The target is a stress protein from Gammaproteobacteria: MIKHVVLLNWKADVTPSQVEAVSAAFDALRQEIPEIVSYTFGPDAGIYRGNADYALIAEFRTEADLQAYVKHPRHQALMAEVTGPIMASFQSIQFKEGG

The starting nanobody, numbered sequentially along its chain: AVQLQASGGGFVQPGGSLRLSCAASGFIDSLSAMGWFRQAPGKEREFVSAILLLYGVPYYADSVKGRFTISRDNSKNTVYLQMNSLRAEDTATYYCAAGVQFGPYNAEYYQYWGQGTQVTVSS

In silico complex, binder last:
Amino acid sequence: MIKHVVLLNWKADVTPSQVEAVSAAFDALRQEIPEIVSYTFGPDAGIYRGNADYALIAEFRTEADLQAYVKHPRHQALMAEVTGPIMASFQSIQFKEGG
Amino acid sequence: AVQLQASGGGFVQPGGSLRLSCAASGFIDSLSAMGWFRQAPGKEREFVSAILLLYGVPYYADSVKGRFTISRDNSKNTVYLQMNSLRAEDTATYYCAAGVQFGPYNAEYYQYWGQGTQVTVSS
């Protein structure tokens, strides 16, 4: 199993409604891409200062499934139309579970 | 390793246009973004524009918005910067840069850099 973890930061003038639209789009995407084993996401809870703004955690069976997800037309449309326009930065890692 | 080859610089009068290109070669599969920074003599290097390679989402510095357009080719390993309505203050060496993580405004997010191409805007 491969865990894919993404931390996202938004542009300075991004509103809660725009972030809710990102979450709604991710929620819809979960049902469209069968390679996704698990898909968890949401804004930072605000407990500590200096955190990233948003996290997405996805799980895949194989690296090939992760690559199919990243290149999936619905995922690319989501990034181009919803997430990308409001995103200032991201960082990601992938780690193997139960090695 | 990734190699970046920038081209398209030159001399142009104020109000003119230039088109820069940057081709990436080598191990390019991990790249998230490519973009442009510029540096005038005696000034700090500054962000100009970047694009998310897979998604085509462009980013611009405020000073170039509406005048410059970044784009990518279909193979997603070459980016272009169309520079219109050029001004004297756009005179600089323009550096192509590429990164694995994404933070378009911050040079630290770009691991690979080209040698630069000179743009000179003068009457």

All structures and binding changes here were predicted by a model, not measured in the lab.

## Mutant 1: L54Q/V57P

The model could not place the starting nanobody reliably, so its CDR2 residues Leu54 and Val57 had no known partners. With glutamine and proline there, computed binding went down. The mutant's placement was also uncertain, leaving no contacts to explain the drop, and the start remained the baseline.

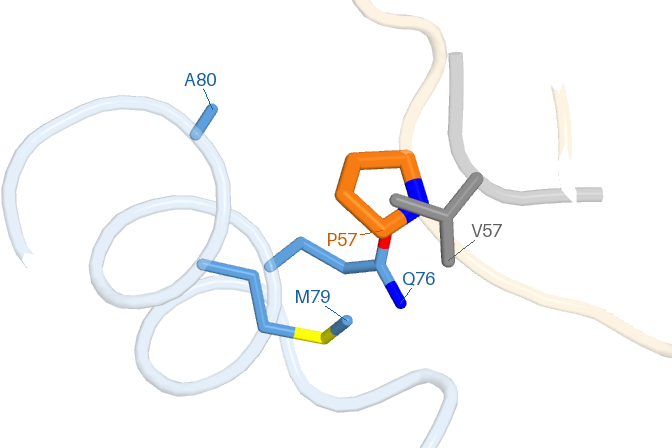
V57P near target Gln76, Met79 and Ala80, with the old binder overlaid on the new pose (old side chain gray, new orange, target blue). In every panel, a dashed line is a polar contact in that particular model; the description keeps to bonds found in a majority of the models.

## Mutant 2: P104M/Y109D

In the binder's CDR3, Pro104 became a flexible methionine and Tyr109 an acidic aspartate. This pair underperformed in silico and was dropped, again with no dependable structure to show why.

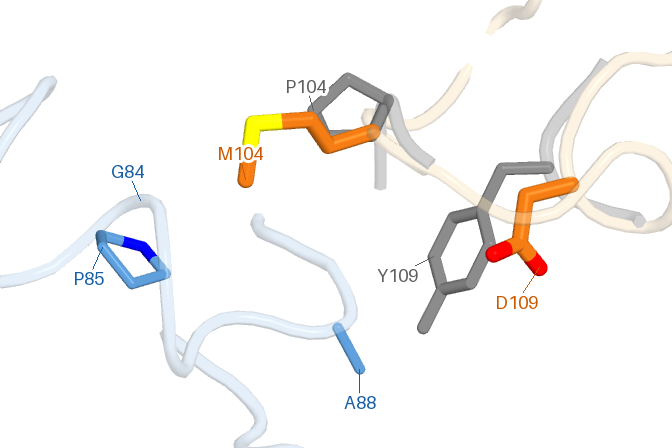
P104M/Y109D near target Gly84, Pro85 and Ala88, with the old binder overlaid on the new pose.

## Mutant 3: S32A/F102Y/G103S

These mutations removed a hydroxyl from CDR1 and added two to CDR3, at positions with no established contacts. Computed binding went up, making this the baseline.

A defined interface appeared. Binder Tyr102 lay against target Phe90, and their backbones formed a hydrogen bond. Binder Ser103 bonded to the backbone of target Ala88 and touched Ser89. CDR3 had plausibly found a foothold along this target strand. Ala32 made no consistent contact, though the three mutations' effects cannot be separated.

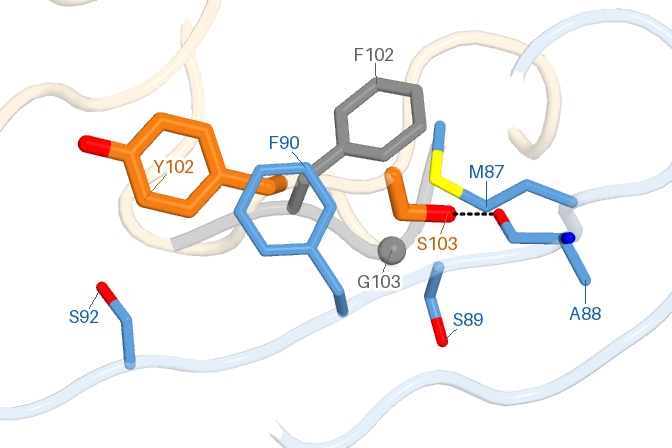
F102Y/G103S beside target Ala88, Ser89 and Phe90.

## Mutant 4: Y55M/Y105E

Binder Tyr55 nestled among target Val70, His75, Met79 and Phe90, with a backbone hydrogen bond to Gln76. Binder Tyr105 rested on target Lys11 and bonded to the Gly84 backbone. Replacing both sent computed binding sharply down. The model lost its clear placement, suggesting that at least one ring was an anchor.

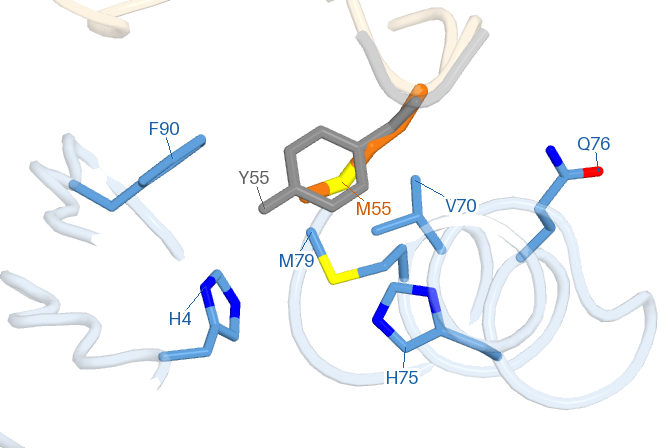
Y55M among target Val70, His75, Met79 and Phe90.

## Mutant 5: Y55N/V57T

Binder Tyr55 became asparagine, while Val57, which touched Gln76, Met79 and Ala80 on a target helix, became threonine. By the model, the mutant was far less likely to bind, and its position was unclear. Small polar side chains probably suit this largely greasy patch poorly.

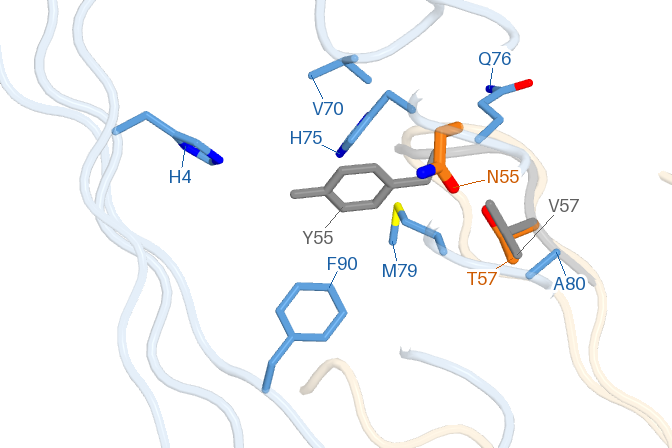
Y55N/V57T overlaid on the earlier pose, near target Val70, Met79, Ala80 and Phe90.

## Mutant 6: Y102R/Y105H

Arginine replaced the binder tyrosine lying on target Phe90, and histidine replaced the one between target Lys11 and Gly84. The result underperformed badly in silico. No reliable complex emerged, perhaps because two CDR3 contact points were disturbed at once.

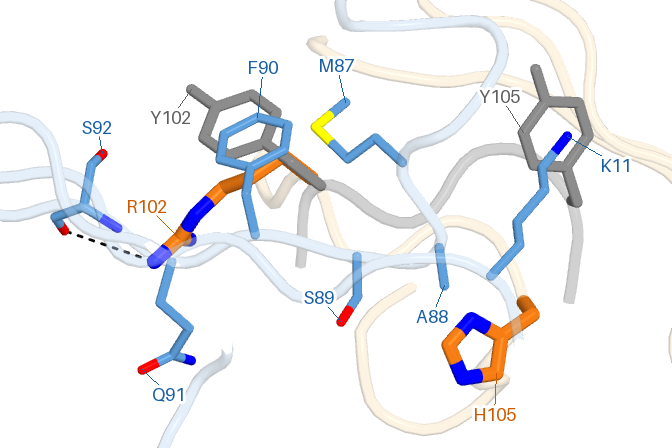
Y102R/Y105H near target Lys11, Met87 and Phe90.

## Mutant 7: I28T/L54D

Two hydrophobic binder residues turned polar: Ile28 in CDR1, which had no regular partner, and Leu54 in CDR2, which only grazed target Val70. Computed binding rose sharply, and both mutations joined the baseline.

Neither Thr28 nor Asp54 held a contact with the target, but binder Tyr55 gained a hydrogen bond to target Ser92. Polar residues may suit these peripheral positions and let CDR2 settle better, though the contacts explain little of so large a gain.

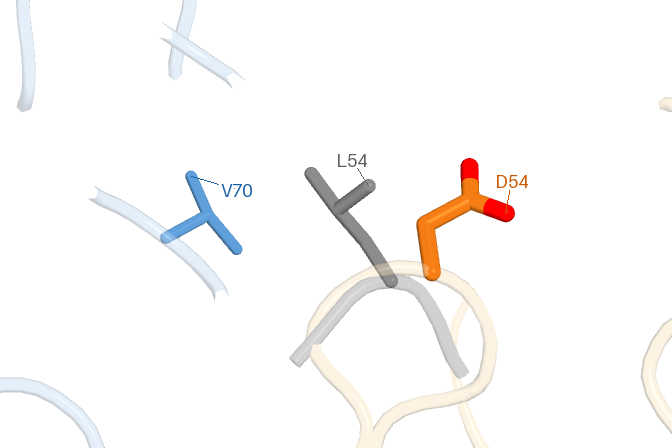
L54D near target Val70.

## Mutant 8: Y55H/Y102F

Binder Tyr55, now bonded to target Ser92, shrank to histidine, and Tyr102, on target Phe90, lost its hydroxyl. The model rated this mutant much less likely to bind and could not dock it with confidence. Histidine may be too short to reach Ser92, although Y102F could share the blame.

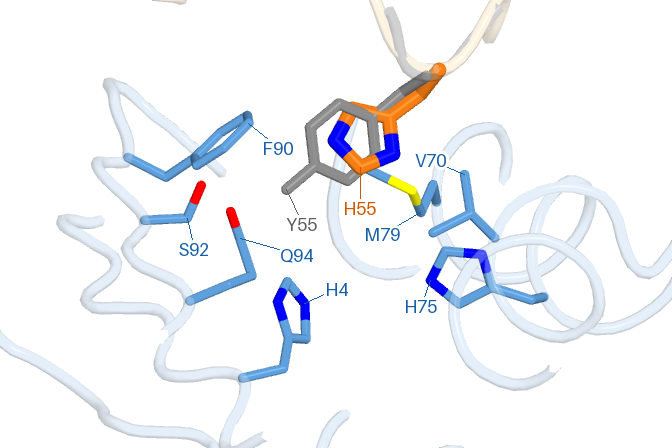
Y55H among target Val70, Met79, Phe90 and Ser92.

## Mutant 9: V57M/Y59I/Y102M

Binder Tyr59 lay against target Met79 and Gly84, hydrogen bonding to the Met79 backbone. It was mutated along with Val57, facing the helix, and Tyr102, facing the strand. Computed binding fell steeply. The arrangement became uncertain, possibly because aliphatic chains could not replace two broad rings.

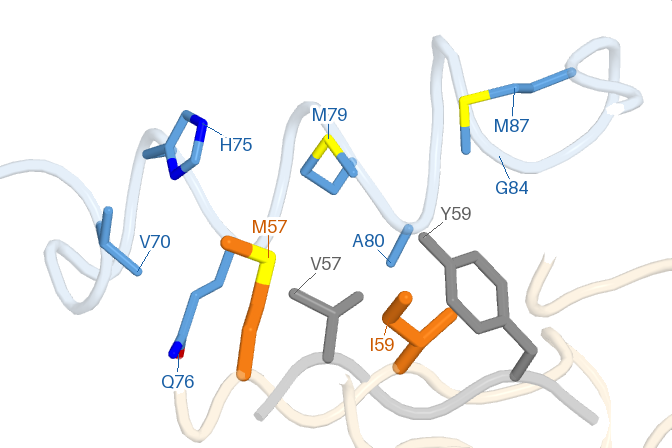
V57M/Y59I near target Gln76, Met79, Ala80 and Gly84.

## Mutant 10: L52I/Y102S/S103Y

Binder Leu52 and Tyr102 both pressed on target Phe90, while Ser103 bonded to target Ala88. Changing all three made the nanobody far less likely to bind, by the model. It had no settled position, and a reasonable guess is that shifting the ring one place along uncovered Phe90 and crowded the strand.

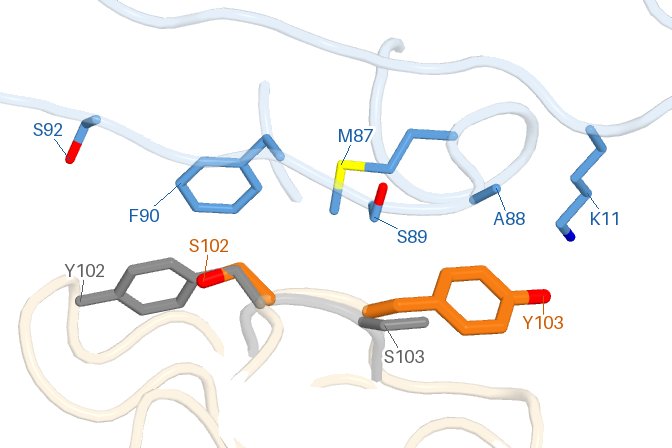
Y102S/S103Y beside target Ala88, Ser89 and Phe90.

## Mutant 11: L52I/V57A/Y102L

These swaps were all to hydrophobic residues, reshaping two binder contacts with target Phe90 and trimming Val57 at the helix. In silico, the mutant underperformed by a wide margin. No trustworthy complex formed, which suggests that shape matters here as well as greasiness.

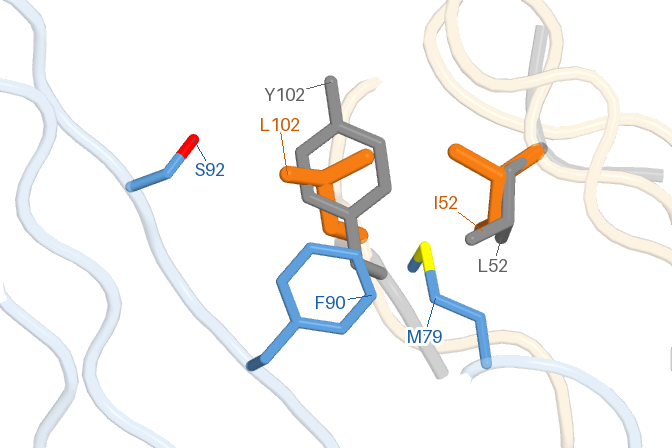
L52I/Y102L near target Met79, Phe90 and Ser92.

## Mutant 12: Y59F/Y102R

Binder Tyr59, bonded to the target's Met79 backbone, lost its hydroxyl, and Tyr102, on target Phe90, became arginine. Computed binding dropped a long way.

The complex stayed well defined, with Arg102 keeping both the packing and the backbone bond to Phe90. Phe59 touched target Gly84 and Met87 but left Met79. Binder Tyr55 also lost its bond to target Ser92, and Val57 its contact with target Gln76, so a looser CDR2 grip may explain the fall.

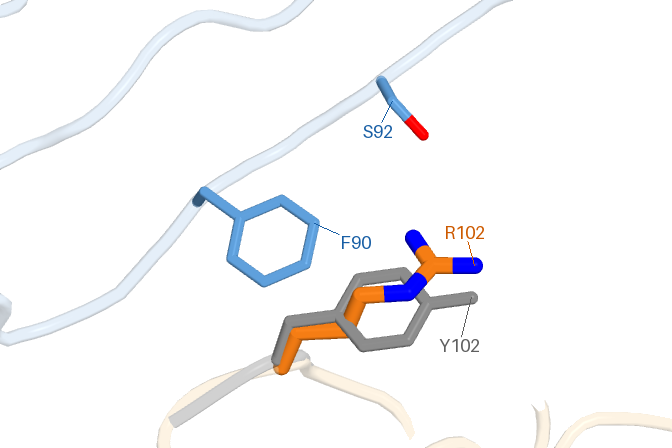
Y102R beside target Phe90 and Ser92.

## Mutant 13: Y105H/Y109K

Binder Tyr105 touched target Gly84 and bonded to its backbone, whereas Tyr109 had no lasting contact. With histidine and lysine in their places, the mutant outperformed in silico and became the baseline.

His105 only brushed target Lys11, Gly84 and Met87, and Lys109 found no regular partner. The contacts do not explain the gain.

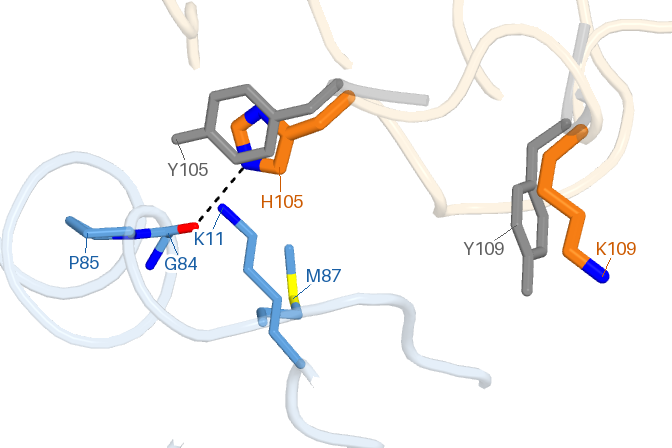
Y105H/Y109K with target Lys11, Gly84, Pro85 and Met87.

## Mutant 14: Y55G/G56A

This pair removed the binder ring lodged against target Val70, Met79 and Phe90, and added a methyl to Gly56, which skimmed target Gln76. Computed binding plunged, and the model no longer settled on a placement. Losing the ring is the likeliest cause, though moving a glycine could also distort the loop.

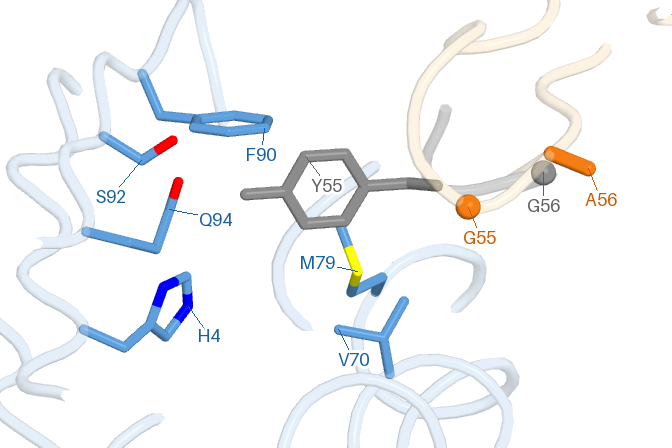
Y55G/G56A overlaid on the earlier pose, near target Val70, Met79, Phe90 and Ser92.

## Mutant 15: Q101R/Y102R

Arginines replaced binder Gln101, which had no stable contact, and Tyr102, the partner of target Phe90. The model judged this mutant less likely to bind.

Arg102 nevertheless kept the Phe90 interactions and added a hydrogen bond to target Ser92, while Arg101 grazed target Gln91. The extra bond may not have repaid the cost of putting a charge where an aromatic ring had been.

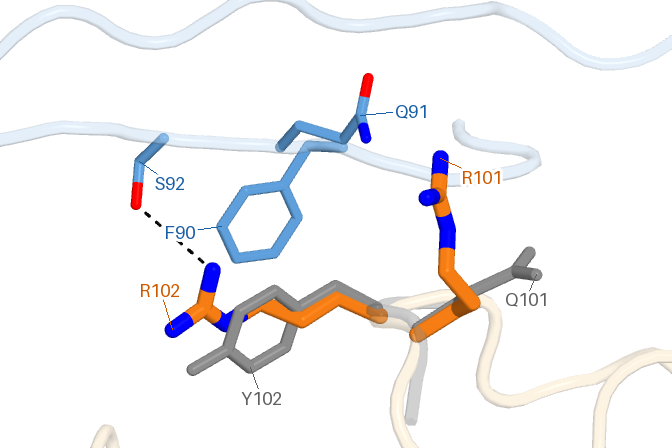
Q101R/Y102R beside target Phe90, Gln91 and Ser92.

## Mutant 16: Y55W/V57W/S103Y

Three binder residues grew: Tyr55 between the target's helix and strand, Val57 on target Met79 and Ala80, and Ser103 by target Ala88 and Ser89. The mutant heavily underperformed in silico. Its placement was unreliable, plausibly because the larger rings did not all fit.

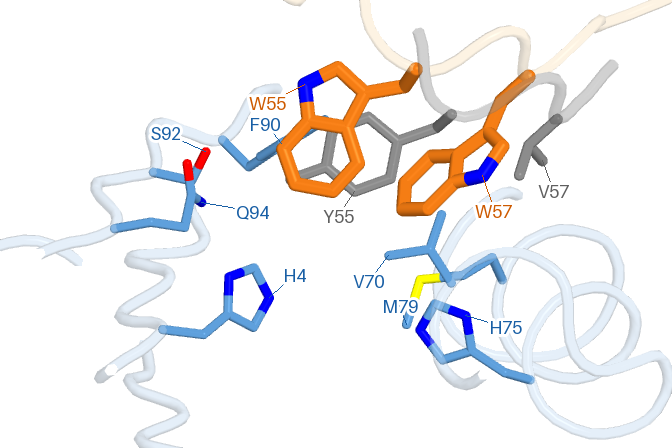
Y55W/V57W near target Val70, Met79, Phe90 and Ser92.

## Mutant 17: G99T/H105Y

Binder Gly99, with no consistent target contact, became threonine, and the lightly engaged His105 returned to tyrosine. Computed binding went up, and both mutations were kept.

Tyr105 again leaned on target Lys11 and bonded to the Gly84 backbone, although binder Ser103 stopped touching target Ser89. Tyrosine's longer reach may have helped, which would hint that mutant 13 gained through Lys109. Thr99 did not engage the target but could have shaped CDR3, and none of these mutations was tested alone.

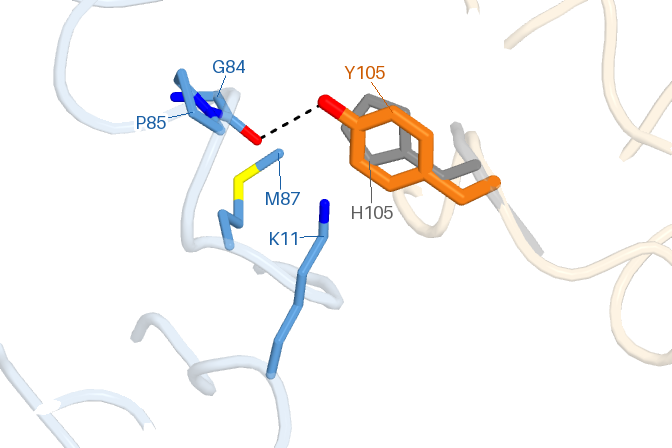
H105Y near target Lys11, Gly84, Pro85 and Met87.

## The resulting design

Mutant 17 was the best overall, far outperforming the start in silico with a confidently predicted interface. It carried I28T/S32A/L54D/G99T/F102Y/G103S/Y109K.

Its sequence: AVQLQASGGGFVQPGGSLRLSCAASGFTDSLAAMGWFRQAPGKEREFVSAILLDYGVPYYADSVKGRFTISRDNSKNTVYLQMNSLRAEDTATYYCAATVQYSPYNAEKYQYWGQGTQVTVSS

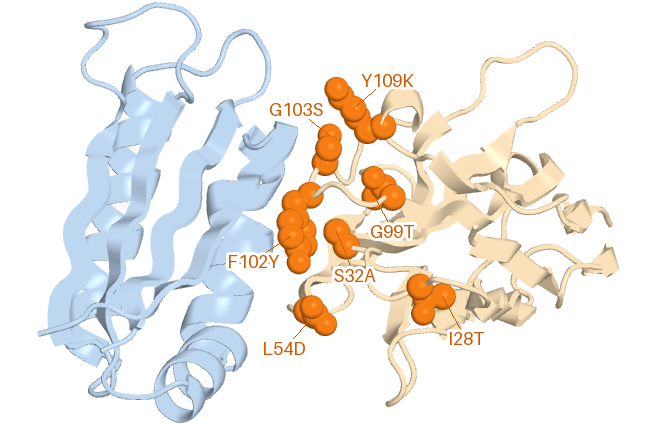
The final complex, with the target pale blue, the binder pale orange and side chains that differ from the start as orange spheres.

## What this target wants

The predictions favored a binder that gathers Leu52, Tyr55 and Tyr102 around target Phe90. In CDR2, tyrosine suited position 55, covering target Val70 and Met79 while hydrogen bonding to Gln76 and Ser92. A compact Val57 fitted target Met79 and Ala80, and Tyr59 covered target Gly84 and Met87.

In CDR3, the model preferred Tyr102 paired backbone to backbone with target Phe90 and a small, polar Ser103 bonded to target Ala88. Pro104 rested on target Met87, and Tyr105 reached target Lys11 and Gly84, though histidine was tolerated there alongside Lys109. Polar residues at binder positions 28, 54, 99 and 109 accompanied predicted gains without steady contacts.

Because mutations always came in groups, these preferences are inferences. The predictions argued most strongly against replacing Tyr55 or Tyr102, and also against changing Val57 or Tyr59, swapping Leu52 for isoleucine, or putting a bulky ring at 103.